# Mutating a minibinder against a MarR family regulator

The target was a MarR family winged helix-turn-helix transcriptional regulator from Actinomycetes: MTDLKQLFSDLVRLEIELYDALDRRLRDDFGLPLSRFELMQVIARTEACRVYDIVSRLSITVGGVSKAVDRMEALGYCVRRSNPDDRRSSIIELTPAGESLVAEAVPVVDTELGIRLGAALPARSLQQLSATIATLRTANANADISANSNAEGAAT

The starting design was a 64-residue minibinder: MVYGISEEEIRRKVAKYRAAYARAKAEAGVDPDDDDGGSVEPMAPYRHLKYYEYLLDLHLQQQQ

Backbone model:
Amino acid sequence: MTDLKQLFSDLVRLEIELYDALDRRLRDDFGLPLSRFELMQVIARTEACRVYDIVSRLSITVGGVSKAVDRMEALGYCVRRSNPDDRRSSIIELTPAGESLVAEAVPVVDTELGIRLGAALPARSLQQLSATIATLRTANANADISANSNAEGAAT
Amino acid sequence: MVYGISEEEIRRKVAKYRAAYARAKAEAGVDPDDDDGGSVEPMAPYRHLKYYEYLLDLHLQQQQ
């Protein structure tokens, strides 16, 4: 018998433990909090990145993103550039130092995930877990779509 | 016990993640007294703290 409340608690705790492992590894190797690494990746992957692009991707407030960008700029990892056509938003870019830091950190994150997930399970078990999680994510996304359709337009 | 976790362990985790949240706020340049309820860059430490605070609250409710 599967206890779904216990399963949910285990999933939450596993996420927390994996987050801690990555955060510790990045801090040990680079002095880099995982949250800052995530922010830098969004900037690196987003052409003409604006604060609102970061807000959208990371689900944090405009004020929180703005403060984080200020700190990164003070550390020399990014710059803000004004946009003459839209003074309400800045364009944020990584500096060469920021780009280098991200490039060095990516393989370290990959290695840590290899240790925490890849080495913890036989390859077949890991593949099964990955497929099962993907199935659950798809099912939950479909359930949300159906619920919204029933609430908004199911009468059509 | 809550989900196989003792009160002692829950309290240890709350303390751990309260410290992690305070550290994350300092790293983002946020005043440690300025609590926007996770509005700063380090949303994950805030969520982690809130989860263990929830487990503690659930444990205390079971004592009633």

At the site, the binder's two helices met a helical target surface running from hydrophobic Val12, Ile16 and Tyr19 to charged Glu15, Asp20 and Arg27. The binder's N-terminal loop lay against target Lys5, Gln6, Ser9 and Arg13.

All structures and effects were computed, with none measured by experiment. Each variant was made from, and compared with, the best design so far, the incumbent.

## G38D

In simulations, the G38D variant was predicted to bind more favorably than the starting design, and it became the incumbent. Gly38, in the loop between the binder's helices, had made no steady contact. Asp38 packed against target Lys67 and formed a backbone-to-backbone hydrogen bond with target Gly64. Replacing flexible glycine may have helped the loop settle there.

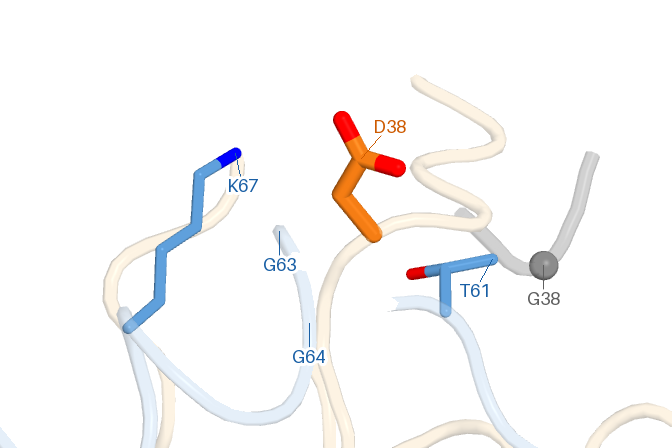
G38D near target Thr61, Gly63, Gly64 and Lys67, with the old binder overlaid on the new pose, the old side chain gray, the new orange and target residues blue. Only one of the repeated predictions is pictured each time, with dashes for its possible hydrogen bonds; the text goes by what most predictions agree on, which may be fewer bonds.

## E41D

The E41D variant was a weaker predicted binder than the incumbent. Glu41, in the same binder loop, had formed salt bridges with target Arg36 and Arg71, whereas Asp41 only grazed target Thr61. Aspartate kept the charge but was one methylene shorter, suggesting that reach mattered. Three other binder-to-target links also went: Tyr3 to Gln6, Asp36 to Lys67 and Tyr52 to Arg13.

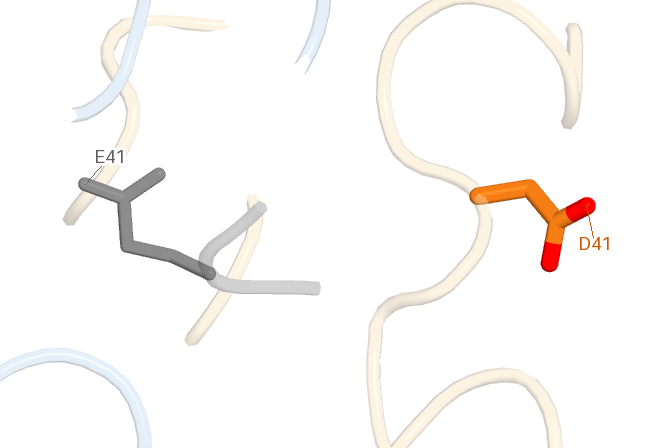
E41D, with the old binder overlaid on the new pose.

## D38E

For D38E, the computed verdict was a roughly equivalent binder, so Asp38 stayed. The longer Glu38 merely brushed target Gly64, and binder Asp36 lost its salt bridge to target Lys67. Those particular loop contacts were apparently dispensable.

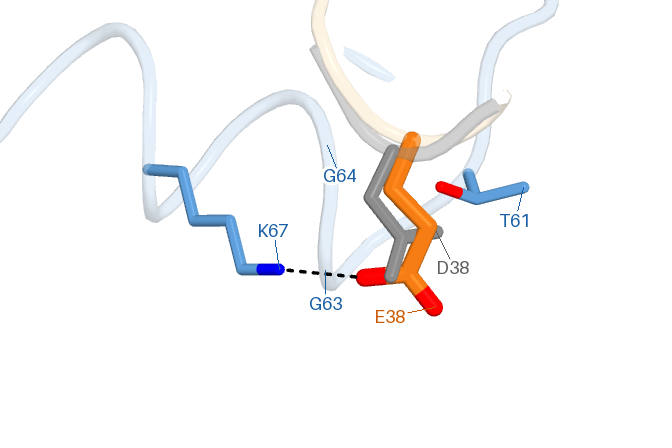
D38E beside target Thr61, Gly63, Gly64 and Lys67.

## Y52H

Modelling placed Y52H far below the incumbent. Tyr52, in the binder's second helix, had packed on target Ile16 and hydrogen-bonded to target Arg13. The smaller, more polar histidine may have covered Ile16 poorly, but the variant could not be placed reliably on the target, so the cause remained uncertain.

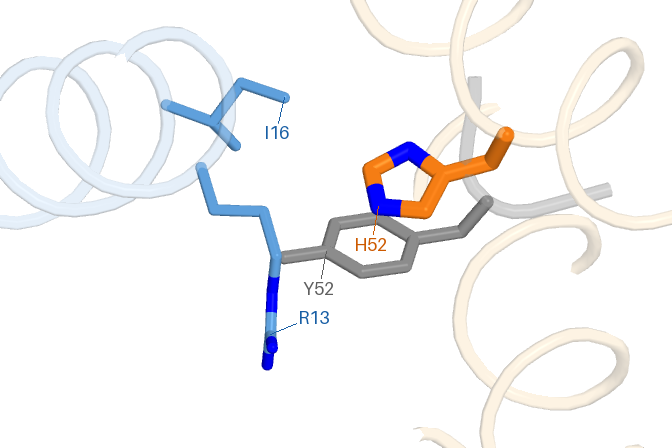
Y52H with target Arg13 and Ile16.

## E41R

Carrying E41R, the binder formed a weaker predicted interaction than the incumbent did. Arg41 made no lasting contact where glutamate had bridged target Arg36 and Arg71, as might be expected of a positive charge facing two others. The pose shifted, and the three additional links lost with E41D disappeared again.

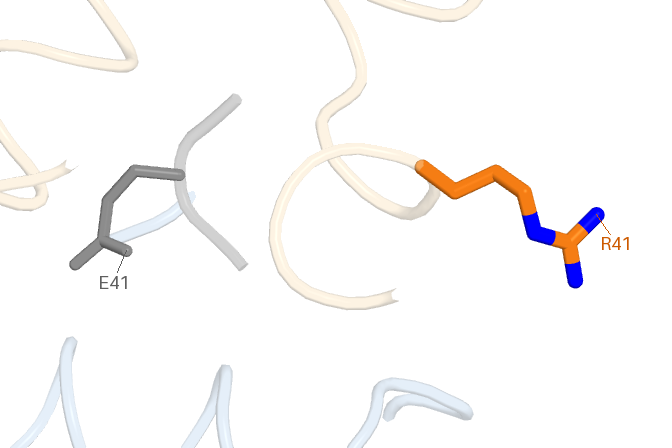
E41R, with the old binder superposed on the new pose.

## E41K

The E41K variant was predicted to bind less favorably than the incumbent. Lysine likewise gave up both salt bridges and found no steady partner. In the shifted pose, binder Glu27 gained contacts with target Pro33 and Arg71, but these evidently did not make up the loss.

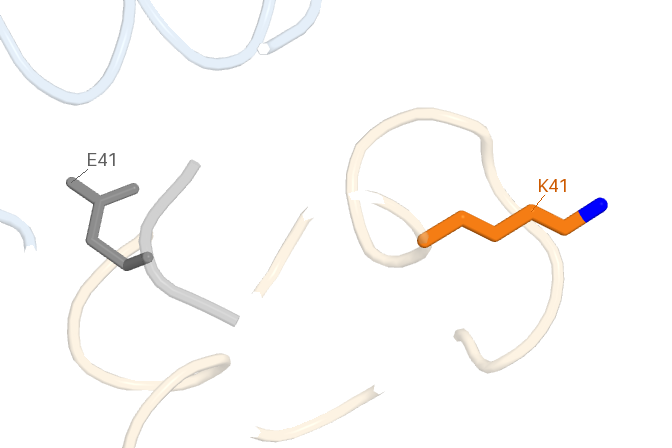
E41K, with the old binder laid over the new pose.

## E41A

Set against the incumbent, E41A was predicted to be a weaker binder. Ala41 held no stable contact, and the pose moved. Since alanine carried no charge, repulsion could not explain all four substitutions. Their shared loss of the bridges to target Arg36 and Arg71 was the likelier cause, and Glu41 was retained.

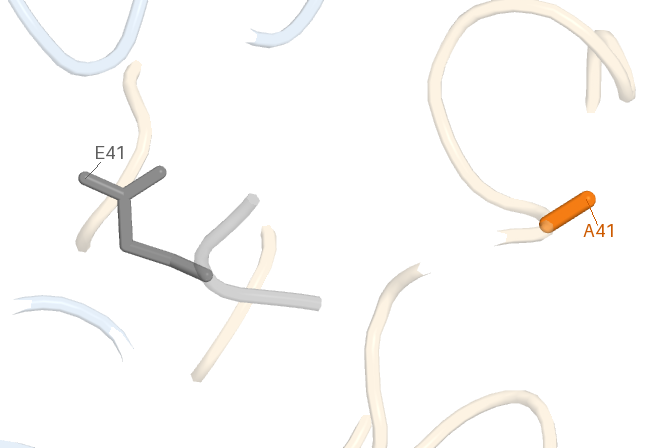
E41A, with the old binder overlaid on the new pose.

## A20K

For A20K, the prediction was an improved binder, and it became the incumbent. Ala20, in the binder's first helix, had not engaged the target steadily. Lys20 reached target Asp20 and formed a salt bridge, adding a positive charge one turn from binder Lys16. That pairing plausibly outweighed the loss of the bridge between binder Asp36 and target Lys67.

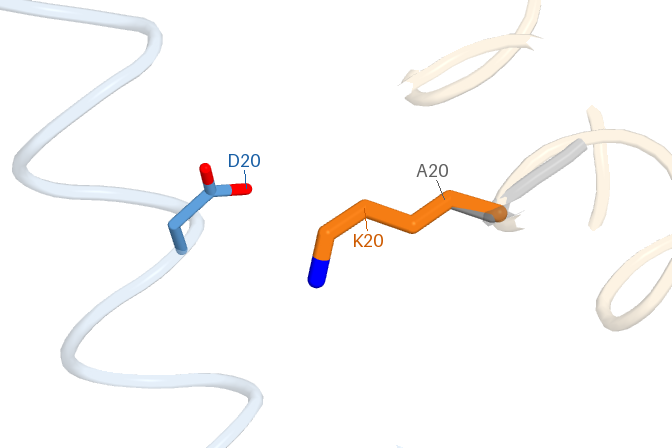
A20K with target Asp20.

## M43A

The calculations put M43A above the incumbent, and it was carried forward. Met43, early in the binder's second helix, had packed against target Ile60, which Ala43 scarcely reached. Meanwhile, binder Val40 gained packing on target Ser35, and binder Glu41 and the backbone of Glu27 gained contacts with target Arg36. Removing the bulk may have let these neighbors seat better.

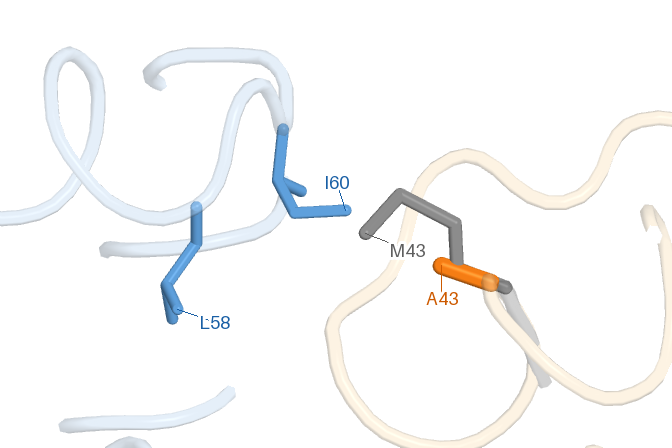
M43A beside target Leu58 and Ile60.

## P42A

With P42A, the modelled interaction was stronger than the incumbent's, so this mutation was kept too. Neither Pro42 nor Ala42, at the start of the binder's second helix, touched the target consistently, so contacts did not explain the gain. Releasing proline's backbone constraint beside Glu41 was one possibility.

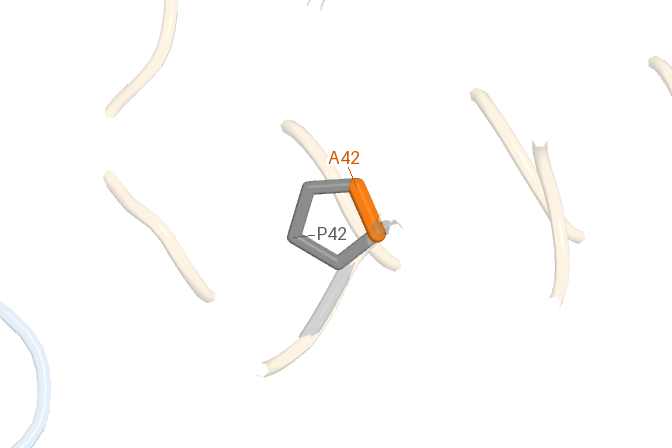
Close-up of P42A in the binder.

## I5E

In simulations, the I5E variant was predicted to bind about as favorably as the incumbent, and it was not adopted. Ile5, in the binder's N-terminal loop, had packed on target Arg13, and Glu5 formed a salt bridge with it instead. Binder Tyr3 also switched its backbone hydrogen bond from target Gln6 to Arg13. Arginine offers both an aliphatic stem and a charged tip, and either seemed to serve.

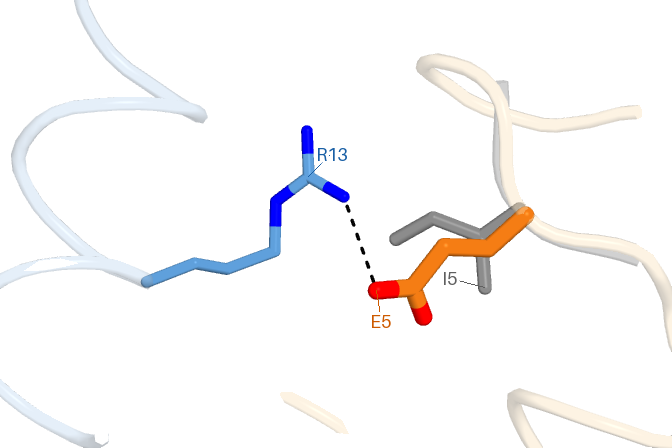
I5E with target Arg13.

## R12A

The R12A variant was predicted to be about as strong a binder as the incumbent, which stayed in place. Neither arginine nor alanine at this position in the binder's first helix made steady target contact, consistent with the neutral result.

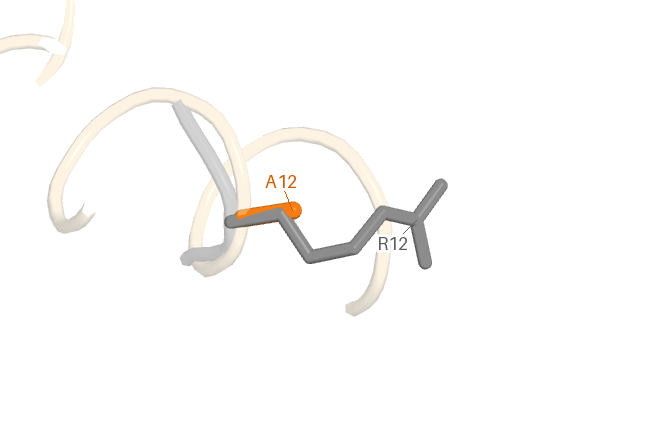
Close-up of R12A in the binder.

## V40I

For V40I, the computed verdict was near equivalence, and valine remained. Val40, in the binder's central loop, had packed against target Ser35, Ile60, Val65 and Ala68. Ile40 exchanged Val65 for Arg36 and Leu39 while keeping the rest. This largely hydrophobic patch seemed to accept either branched side chain.

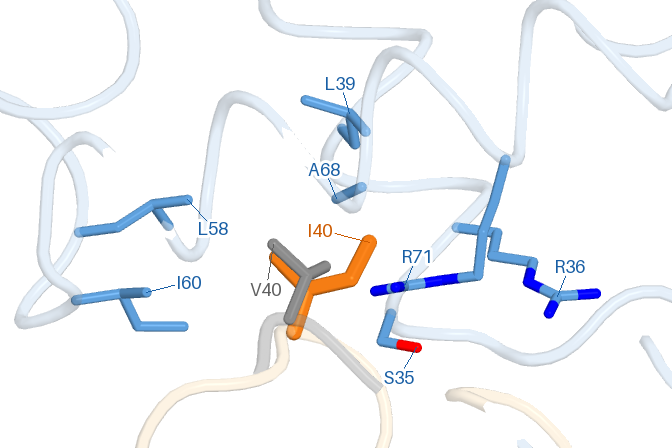
V40I among target Ser35, Arg36, Leu39, Leu58, Ile60, Ala68 and Arg71.

## D38N

Modelling placed D38N about level with the incumbent, so Asp38 was kept. By this stage, binder Asp38 packed on target Thr61 and hydrogen-bonded to it; Asn38 preserved only the packing. Together with D38E, this suggested that replacing glycine mattered more than a particular charge or hydrogen bond.

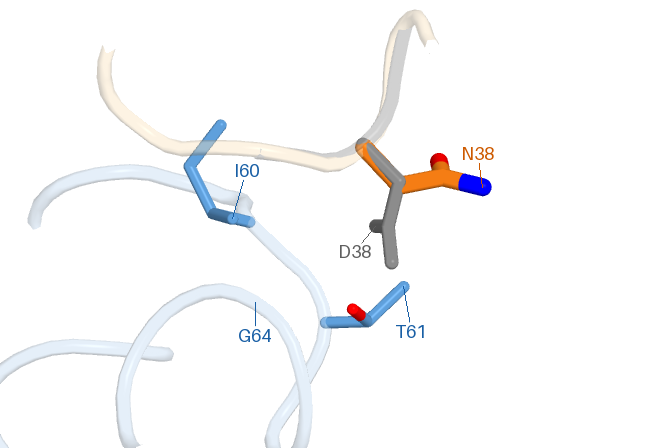
D38N beside target Ile60, Thr61 and Gly64.

## H48V

Carrying H48V, the binder made a weaker computed interaction than the incumbent. His48, in its second helix, had hydrogen-bonded to target Glu15 and packed on target Ile16 and Tyr19. Val48 kept only Ile16, and binder Tyr52 lost its own packing there. A salt bridge gained between binder Arg47 and target Glu15 did not compensate. Histidine's polar ring probably suited this mixed surface better than a short aliphatic group.

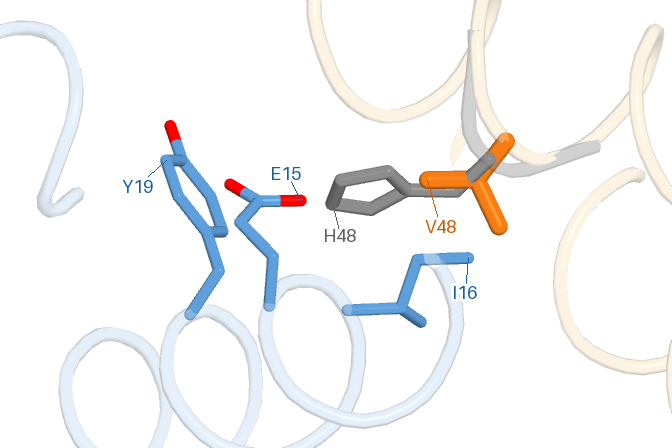
H48V with target Glu15, Ile16 and Tyr19.

## Y17V

The Y17V variant was predicted to bind about as well as the incumbent and was not taken up. Tyr17, in the binder's first helix, had packed on target Ile16, whereas Val17 made no steady contact. Binder Tyr51 also left Ile16, and binder Lys16 lost its bridge to target Asp20, on which binder Lys20 gained packing. The contacts did not clearly explain why these losses cost so little.

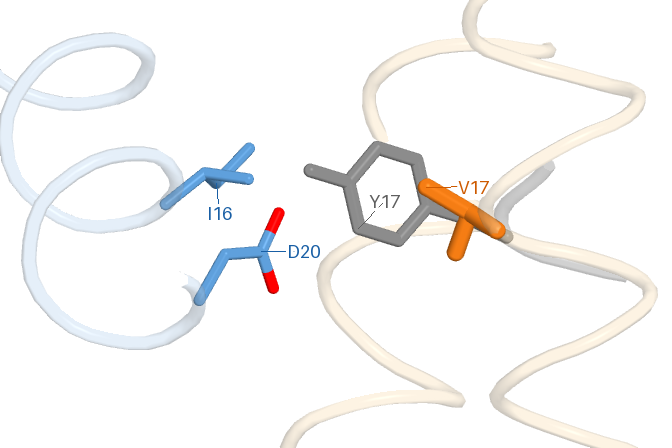
Y17V with target Ile16 and Asp20.

## G38D/A20K/M43A/P42A

The best design overall combined these mutations. It had a confidently modelled interface and was predicted to bind far better than the starting design.

Its sequence was: MVYGISEEEIRRKVAKYRAKYARAKAEAGVDPDDDDGDSVEAAAPYRHLKYYEYLLDLHLQQQQ

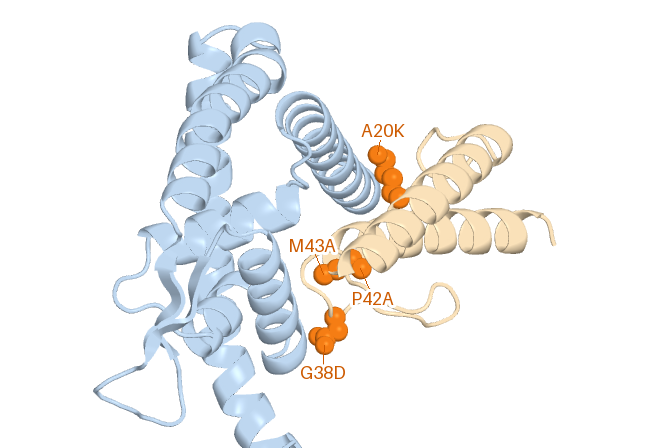
The whole final complex, with the target pale blue, the binder pale orange and side chains that differ from the start as orange spheres.

## What the target wanted from a binder

The predictions favored ring side chains from the binder's second helix over target Ile16: tyrosine at 52, and histidine at 48, which also reached target Glu15 and Tyr19. Binder Tyr3 and Tyr51 contributed contacts nearby but were never mutated. Around this patch, the models favored complementary charges with enough reach, namely glutamate at binder position 41 for target Arg36 and Arg71, and lysine at 20 for target Asp20.

In and just beyond the binder's central loop, they favored aspartate, glutamate or asparagine over glycine at 38, valine or isoleucine at 40, and alanine at 42 and 43. Positions 5, 12 and 17 tolerated the replacements tried. The changes to avoid, by these predictions, were shortening, neutralizing or reversing the charge of Glu41, replacing His48 with valine and, above all, replacing Tyr52 with histidine.